Client: How does a small, soluble protein cover a greasy surface that is interrupted by polar groups? This site on the bacterial nucleoid-associated protein Adeg_2129 mixes methionines, leucines, valines and a tryptophan with glutamines and arginines.

The target is: MDWGKMMRQVQKLQSELAKLQEELGNRTTEATAGGGMVKAVVNGRQELVSLEIKPEAVDPEEVELLQDMILAAVNEALRQAREMVAQEMGRLTGGLGIPGLV

The starting design, a 65-residue minibinder, is: MSIPELKEELFETAIENVKAEKEYFLKSIDGDPEDAKAAKKKKDETSAKIDKLEAELEAAIKAEQ

The predicted pose of the binder on its target:
């Protein structure tokens, strides 16, 4: 194989990887808990972007329940974000046919 | 190193650099901080090696003109 062509393909992969990393870092996932009482939105950088709590979920006598709903929603959204990033990165490197890239 | 050897080493090092960059990204968002640090070190090392090999290859090519 022509070395110049192979090196250009590697450089293109590096550019595509950088673009994908930026896009995935900004892409969001979301999850709810408590039947929709709490919604958490996170991004691919594992940052919490927003947290929505319906007023009906706020009961001073049931603070632990609210805490559990928040933890559940946030942790599930974070899990989905990690899975999203791993899947998309795997598709990019697995689809190029370059030996040693998985 | 000969020009063919420099070219081969440069290509292999470039592949290692891409793998290290991918690993650094993944470990930075969901991994052991020590794994992220190791991946960053590998990324930096291979980047420096690429710069050195590119300079050596350029010099070797010019020397054959």
């Amino acid at each position: 194989m022509d070395w110049g062509k192979m090196m250009r393909q590697v450089q293109k992969l590096q550019s595509e990887l950088a673009k994908l990393q930026e896009e995935l870092g900004n892409r969001t996932t979301e999850a709810t808990a408590g039947g929709g009482m709490v919604k958490a939105v996170v991004n691919g950088r594992q940052e919490l972007v927003s947290l929505e709590i319906k007023p009906e979920a706020v009961d001073p006598e049931e603070v632990e329940l609210l805490q559990d709903m928040i933890l559940a929603a946030v942790n599930e959204a974070l899990r989905q974000a990690r899975e999203m990033v791993a899947q998309e990165m795997g598709r990019l490197t697995g689809g190029l046919g370059i030996p040693g890239l998985v | 190193m000969s020009i063919p050897e420099l070219k081969e080493e440069l290509f292999e090092t470039a592949i290692e650099n891409v793998k290290a960059e991918k690993e650094y990204f993944l470990k930075s968002i969901d991994g052991d901080p020590e794994d992220a640090k190791a991946a960053k070190k590998k990324k930096d090392e291979t980047s420096a090696k690429i710069d050195k090999l590119e300079a050596e290859l350029e010099a070797a090519i010019k020397a054959e003109q």

Consultant: Burying nonpolar side chains is generally favorable, but polar groups that lose their water need new partners. This binder meets the site mainly with its first helix. All structures and outcomes here are computed, with a prediction of the interface deciding each ranking in place of a measurement. Each round is compared with the baseline, the best design so far.

Client: What does V18L+I29E do to the starting binder?

Consultant: It ranks far lower. V18 sits against target L13, Q14 and L101, and I29 against target Q46 and V85. The variant has no reliable placement, so its contacts are unknown. Crowding at 18 or a charge beside target V85 could be responsible.

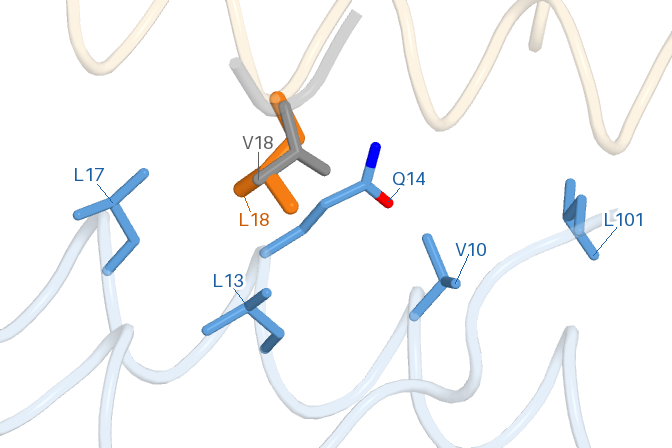
V18L is shown near target V10, L13, Q14, L17 and L101, with the old side chain gray, the new one orange and target residues blue. Each close-up shows one of several predicted models, with close polar atoms joined by dashes; the text counts only contacts that most of the models share.

Client: And K7Y+K19Y?

Consultant: Predicted binding is weaker. Y7 still touches target W3 but lacks K7's backbone hydrogen bond to it. Position 19 trades a hydrogen bond to the target's G100 backbone for bonds to its L101 and V102 backbone. Binder E8 gains contact with target W3 while L10 and L57 lose it, and N17 loses its hydrogen bond to target Q14. Those losses may outweigh the gains.

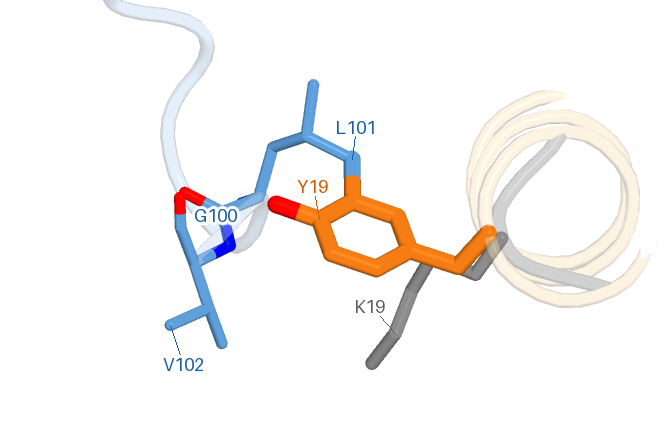
K19Y is shown with target G100, L101 and V102.

Client: How about V18Y+K22E?

Consultant: That ranks far worse, and the binder cannot be placed with confidence. Tyrosine may be too bulky for V18's space. K22 lies against target M89 and hydrogen-bonds to target T93, a role the shorter, acidic glutamate may fill poorly. Either change could be the cause.

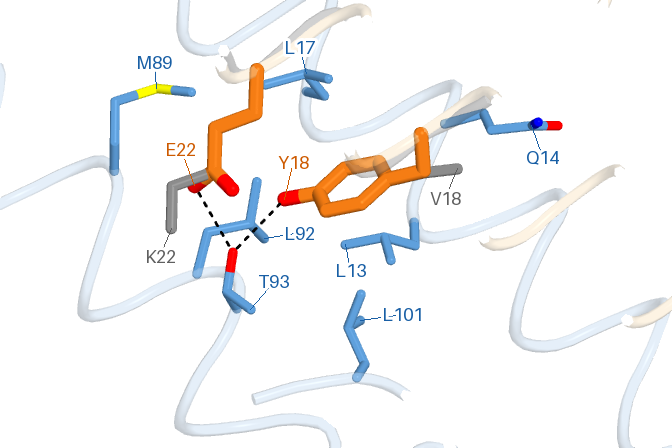
V18Y+K22E is shown among target L13, Q14, L17, M89, T93 and L101.

Client: What happens with F11L?

Consultant: It ranks higher and becomes the baseline. F11 touches target M6, M7 and V10, whereas L11 keeps the methionines and exchanges V10 for W3. A smaller, branched side chain may fit this nonpolar patch better. The gain comes despite binder D30 losing its salt bridge to target R82.

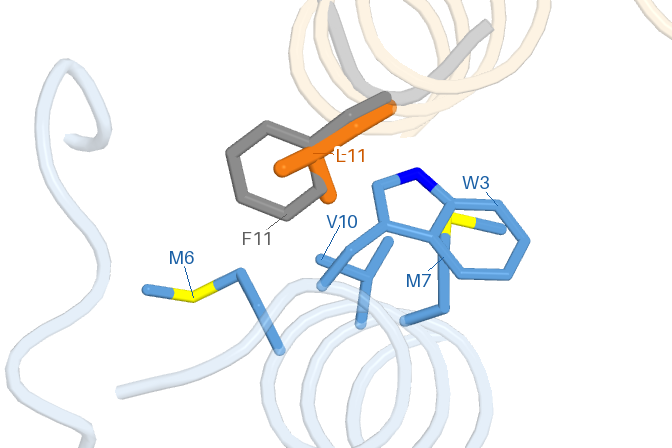
F11L is shown with target W3, M6, M7 and V10.

Client: From there, L10E+L26Y?

Consultant: Predicted binding is much weaker, with no dependable arrangement of the complex. In the baseline, L10 rests on target W3 and M7, and L26 on target M89. A carboxylate is costly to bury and a tyrosine needs more room, so both are plausible culprits.

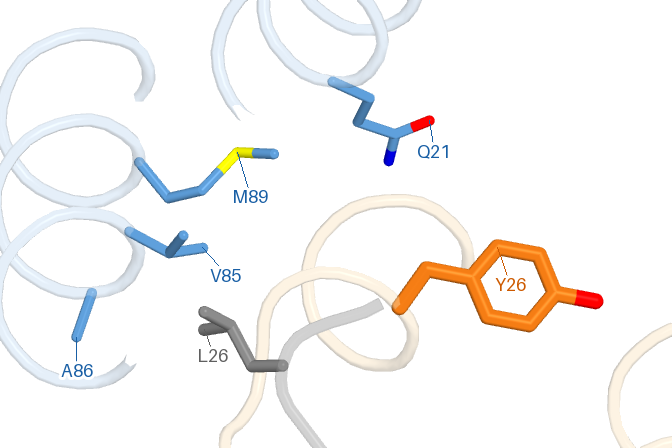
L26Y, with the variant laid onto the earlier design's pose, is shown near target Q21, V85, A86 and M89.

Client: And K7F alone?

Consultant: It ranks far lower, and the binder's position is uncertain. K7 lies against target W3 and makes a backbone hydrogen bond to it. Phenylalanine has the same backbone, so its ring presumably fits less well than lysine's flexible chain. That agrees with the round containing K7Y.

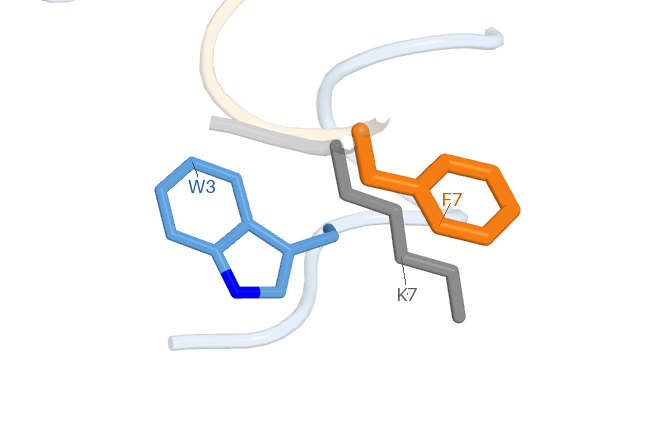
K7F is shown beside target W3.

Client: What about D30L?

Consultant: The ranking is essentially unchanged, so D30 stays. Aspartate only grazes target R82, while leucine settles against it, and binder K19 loses a contact with target G100. The negative charge at 30 appears dispensable.

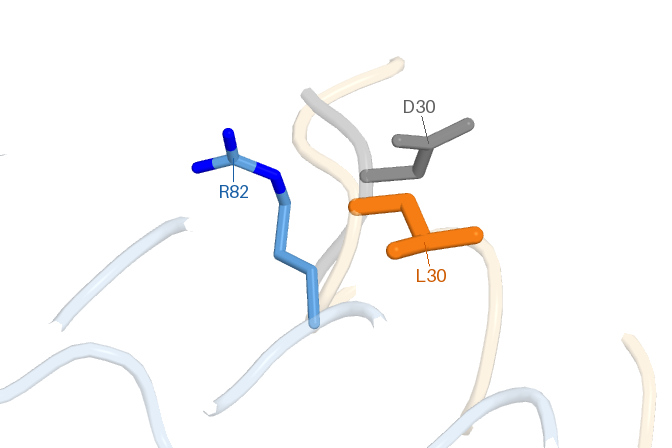
D30L is shown beside target R82.

Client: How does A14I+E21R+F25L fare?

Consultant: It ranks much worse. I14 adds target V10 to alanine's contact with target M7, and L25 keeps F25's target partners, Q21, V85 and M89. However, E21 rests on target L17, while R21 merely brushes that residue and its neighbors. Binder V18 gains target L17, but K22 loses its hydrogen bond to target T93. Loose packing at 21 may contribute, though no change is isolated.

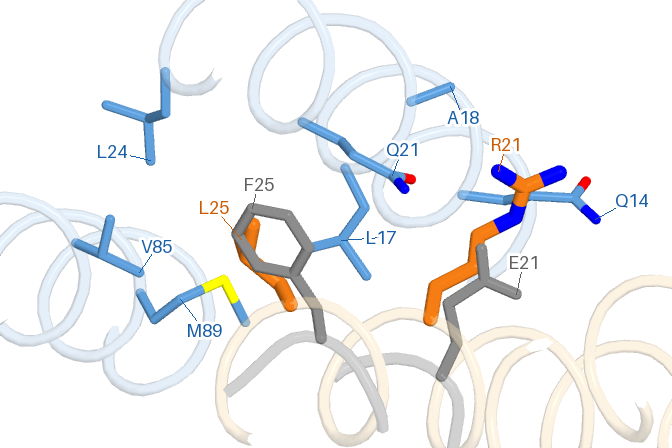
E21R+F25L is shown with target Q14, L17, A18, Q21, V85 and M89.

Client: And N17Y+K22F?

Consultant: The pair is predicted to weaken binding. Y17 leans on target Q14 without N17's hydrogen bond. F22 keeps target M89 and T93 and adds target L17, but cannot hydrogen-bond through its side chain. Binder V18 also loses target L101. The added nonpolar surface apparently fails to repay these losses.

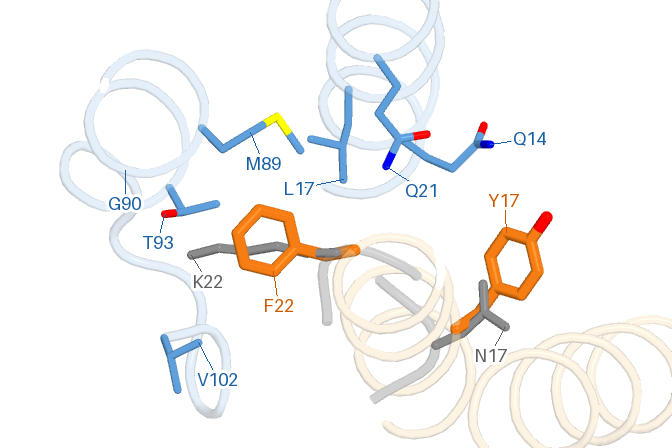
N17Y+K22F is shown with target Q14, L17, M89 and T93.

Client: What does E21F+F25I+I29A do?

Consultant: Predicted binding is much stronger, and all three changes enter the baseline. Where glutamate touches target L17, F21 spreads over target L17, A18 and Q21. I25 keeps target Q21 and M89, trading target V85 for L17. A29 stays on target V85 and makes a backbone hydrogen bond to target Q46. Elsewhere, V18 gains target V10, V18 and K19 leave target L101, and K19's hydrogen bond to target G100 goes. A ring at 21 with smaller residues beyond it may seat the helix better, but the credit belongs to the set.

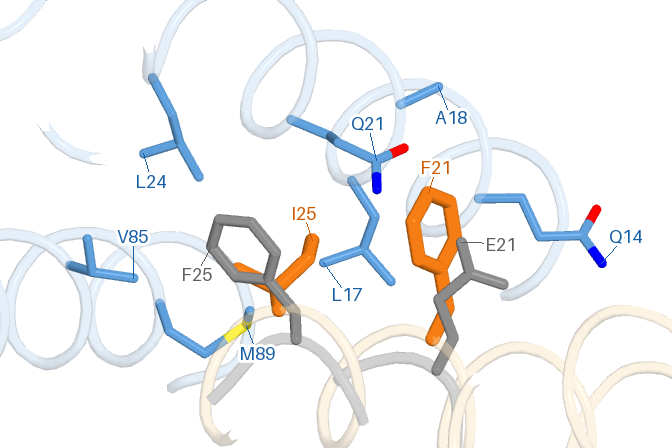
E21F+F25I is shown with target L17, A18, Q21, V85 and M89.

Client: How about L10I+K22L+D30A?

Consultant: It ranks lower. I10 keeps target M7 but loses target W3. In this baseline K22 touches target M89 and hydrogen-bonds to the target's L101 backbone; L22 gives up that bond while contacting target L17, M89, T93 and L101. A30, like aspartate, hardly reaches target R82, so the other two changes are likelier causes.

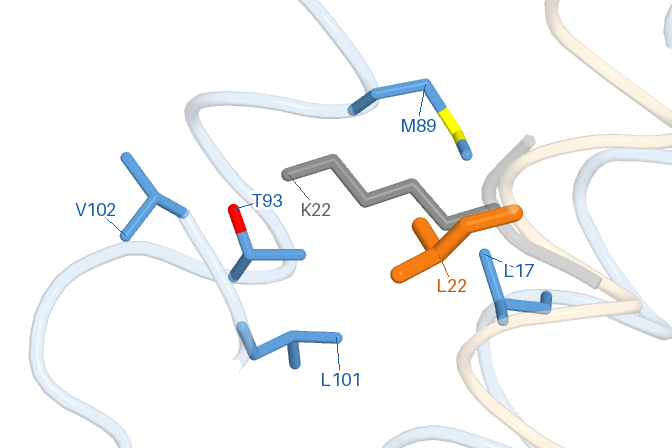
K22L is shown with target L17, M89, T93 and L101.

Client: And K19L?

Consultant: It ranks about level, and K19 is retained. Leucine keeps lysine's contact with target G100 and adds target L101, while binder I15 gains target P99. Extra contact with this loop seems to count for little.

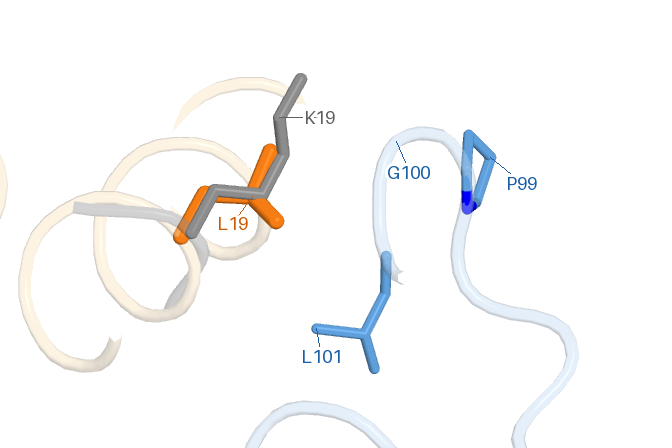
K19L is shown with target P99, G100 and L101.

Client: What about L11K+K19Y+K22M?

Consultant: This set ranks worse. K11 keeps leucine's target partners, W3, M6 and M7, but brings a charge to them. Y19 gains hydrogen bonds to the backbone of target P99, G100 and L101. M22 touches target L17, M89 and L101 without lysine's hydrogen bond. Binder I15 loses target I98, and V18 loses target V10. The charge at 11 or the lost interactions could explain the drop.

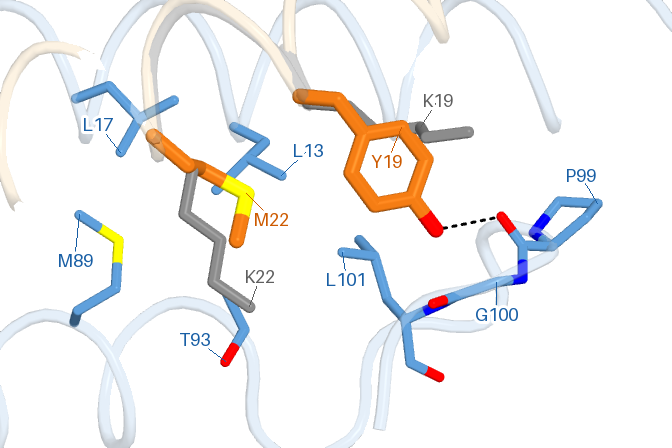
K19Y+K22M is shown with target L17, M89, P99, G100 and L101.

Client: How does L10F+A29M compare?

Consultant: It is predicted to weaken binding sharply. Both residues keep their partners, with F10 adding target V10 and M29 adding target G44. Other contacts appear too, but K7 loses its backbone hydrogen bond to target W3, and L11 and A14 both leave target M7. The larger side chains may nudge the helix out of place.

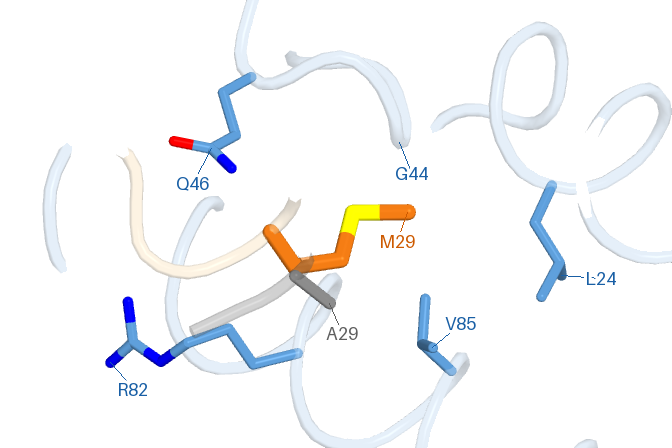
A29M is shown with target G44, Q46 and V85.

Client: And S28T?

Consultant: Predicted binding hardly moves, so the baseline stands. Threonine, like serine, only skims target Q46, although binder I25 gains contact with target L20.

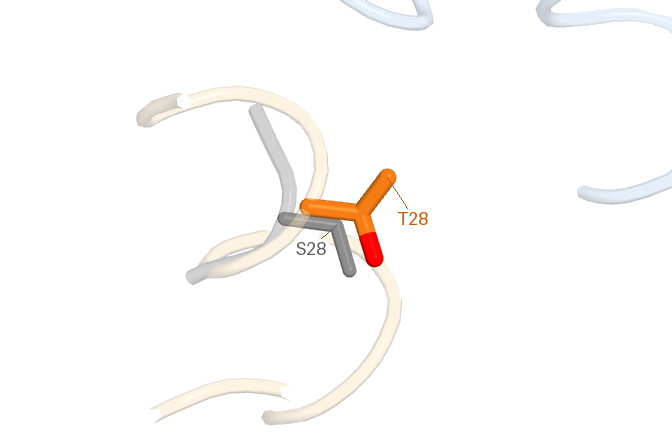
S28T is shown with no target residue close enough to be drawn.

Client: What about Y24E+S28T?

Consultant: It ranks better, and both changes are kept. Y24 scarcely reaches target Q21, whereas E24 hydrogen-bonds to it, a natural pairing of carboxylate and amide. Position 28 goes from skimming target Q46 to resting on target L24 and R45, and binder I25 gains target L20 and L24. Since S28T alone is neutral, Y24E seems to make the difference, perhaps in cooperation with the threonine.

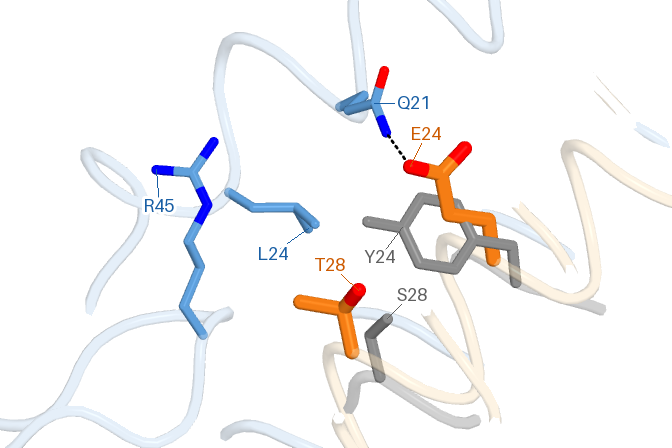
Y24E+S28T is shown with target Q21, L24 and R45.

Client: Which design ranks highest overall?

Consultant: The one carrying F11L+E21F+Y24E+F25I+S28T+I29A, which ranks far above the start and has a confidently predicted interface.

Its sequence is: MSIPELKEELLETAIENVKAFKEEILKTADGDPEDAKAAKKKKDETSAKIDKLEAELEAAIKAEQ

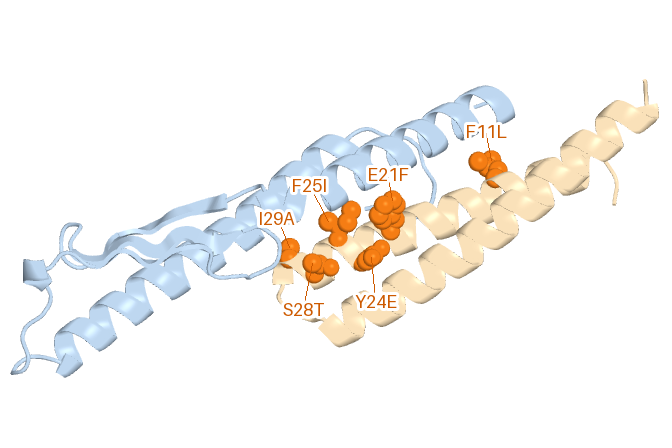
The whole final complex is shown with the target pale blue, the binder pale orange and side chains that differ from the start as orange spheres.

Client: So what does this target want from a binder?

Consultant: The predictions favor a helix with a closely fitted nonpolar face. At one end, they favor K7 beside target W3, and leucines at 10 and 11 against target W3 and M7. In the middle, compact V18, aromatic F21 and branched I25 surround target L17, while K22 and L26 cover target M89. Further along, modest T28 and small A29 meet the target's R45 and Q46 loop. Polar N17 and E24 supply hydrogen bonds to target Q14 and Q21. Binder positions 19 and 30 each tolerate leucine without benefit.

The predictions disfavor an aromatic ring at 7. They also argue against charge at 10, 11 or 29, extra bulk at 10, 18, 26 or 29, and replacing N17 or K22, though those cautions rest on combined changes. Added contact alone does not reliably improve predicted binding, so the preference is for side chains that fit while leaving their neighbors' interactions in place.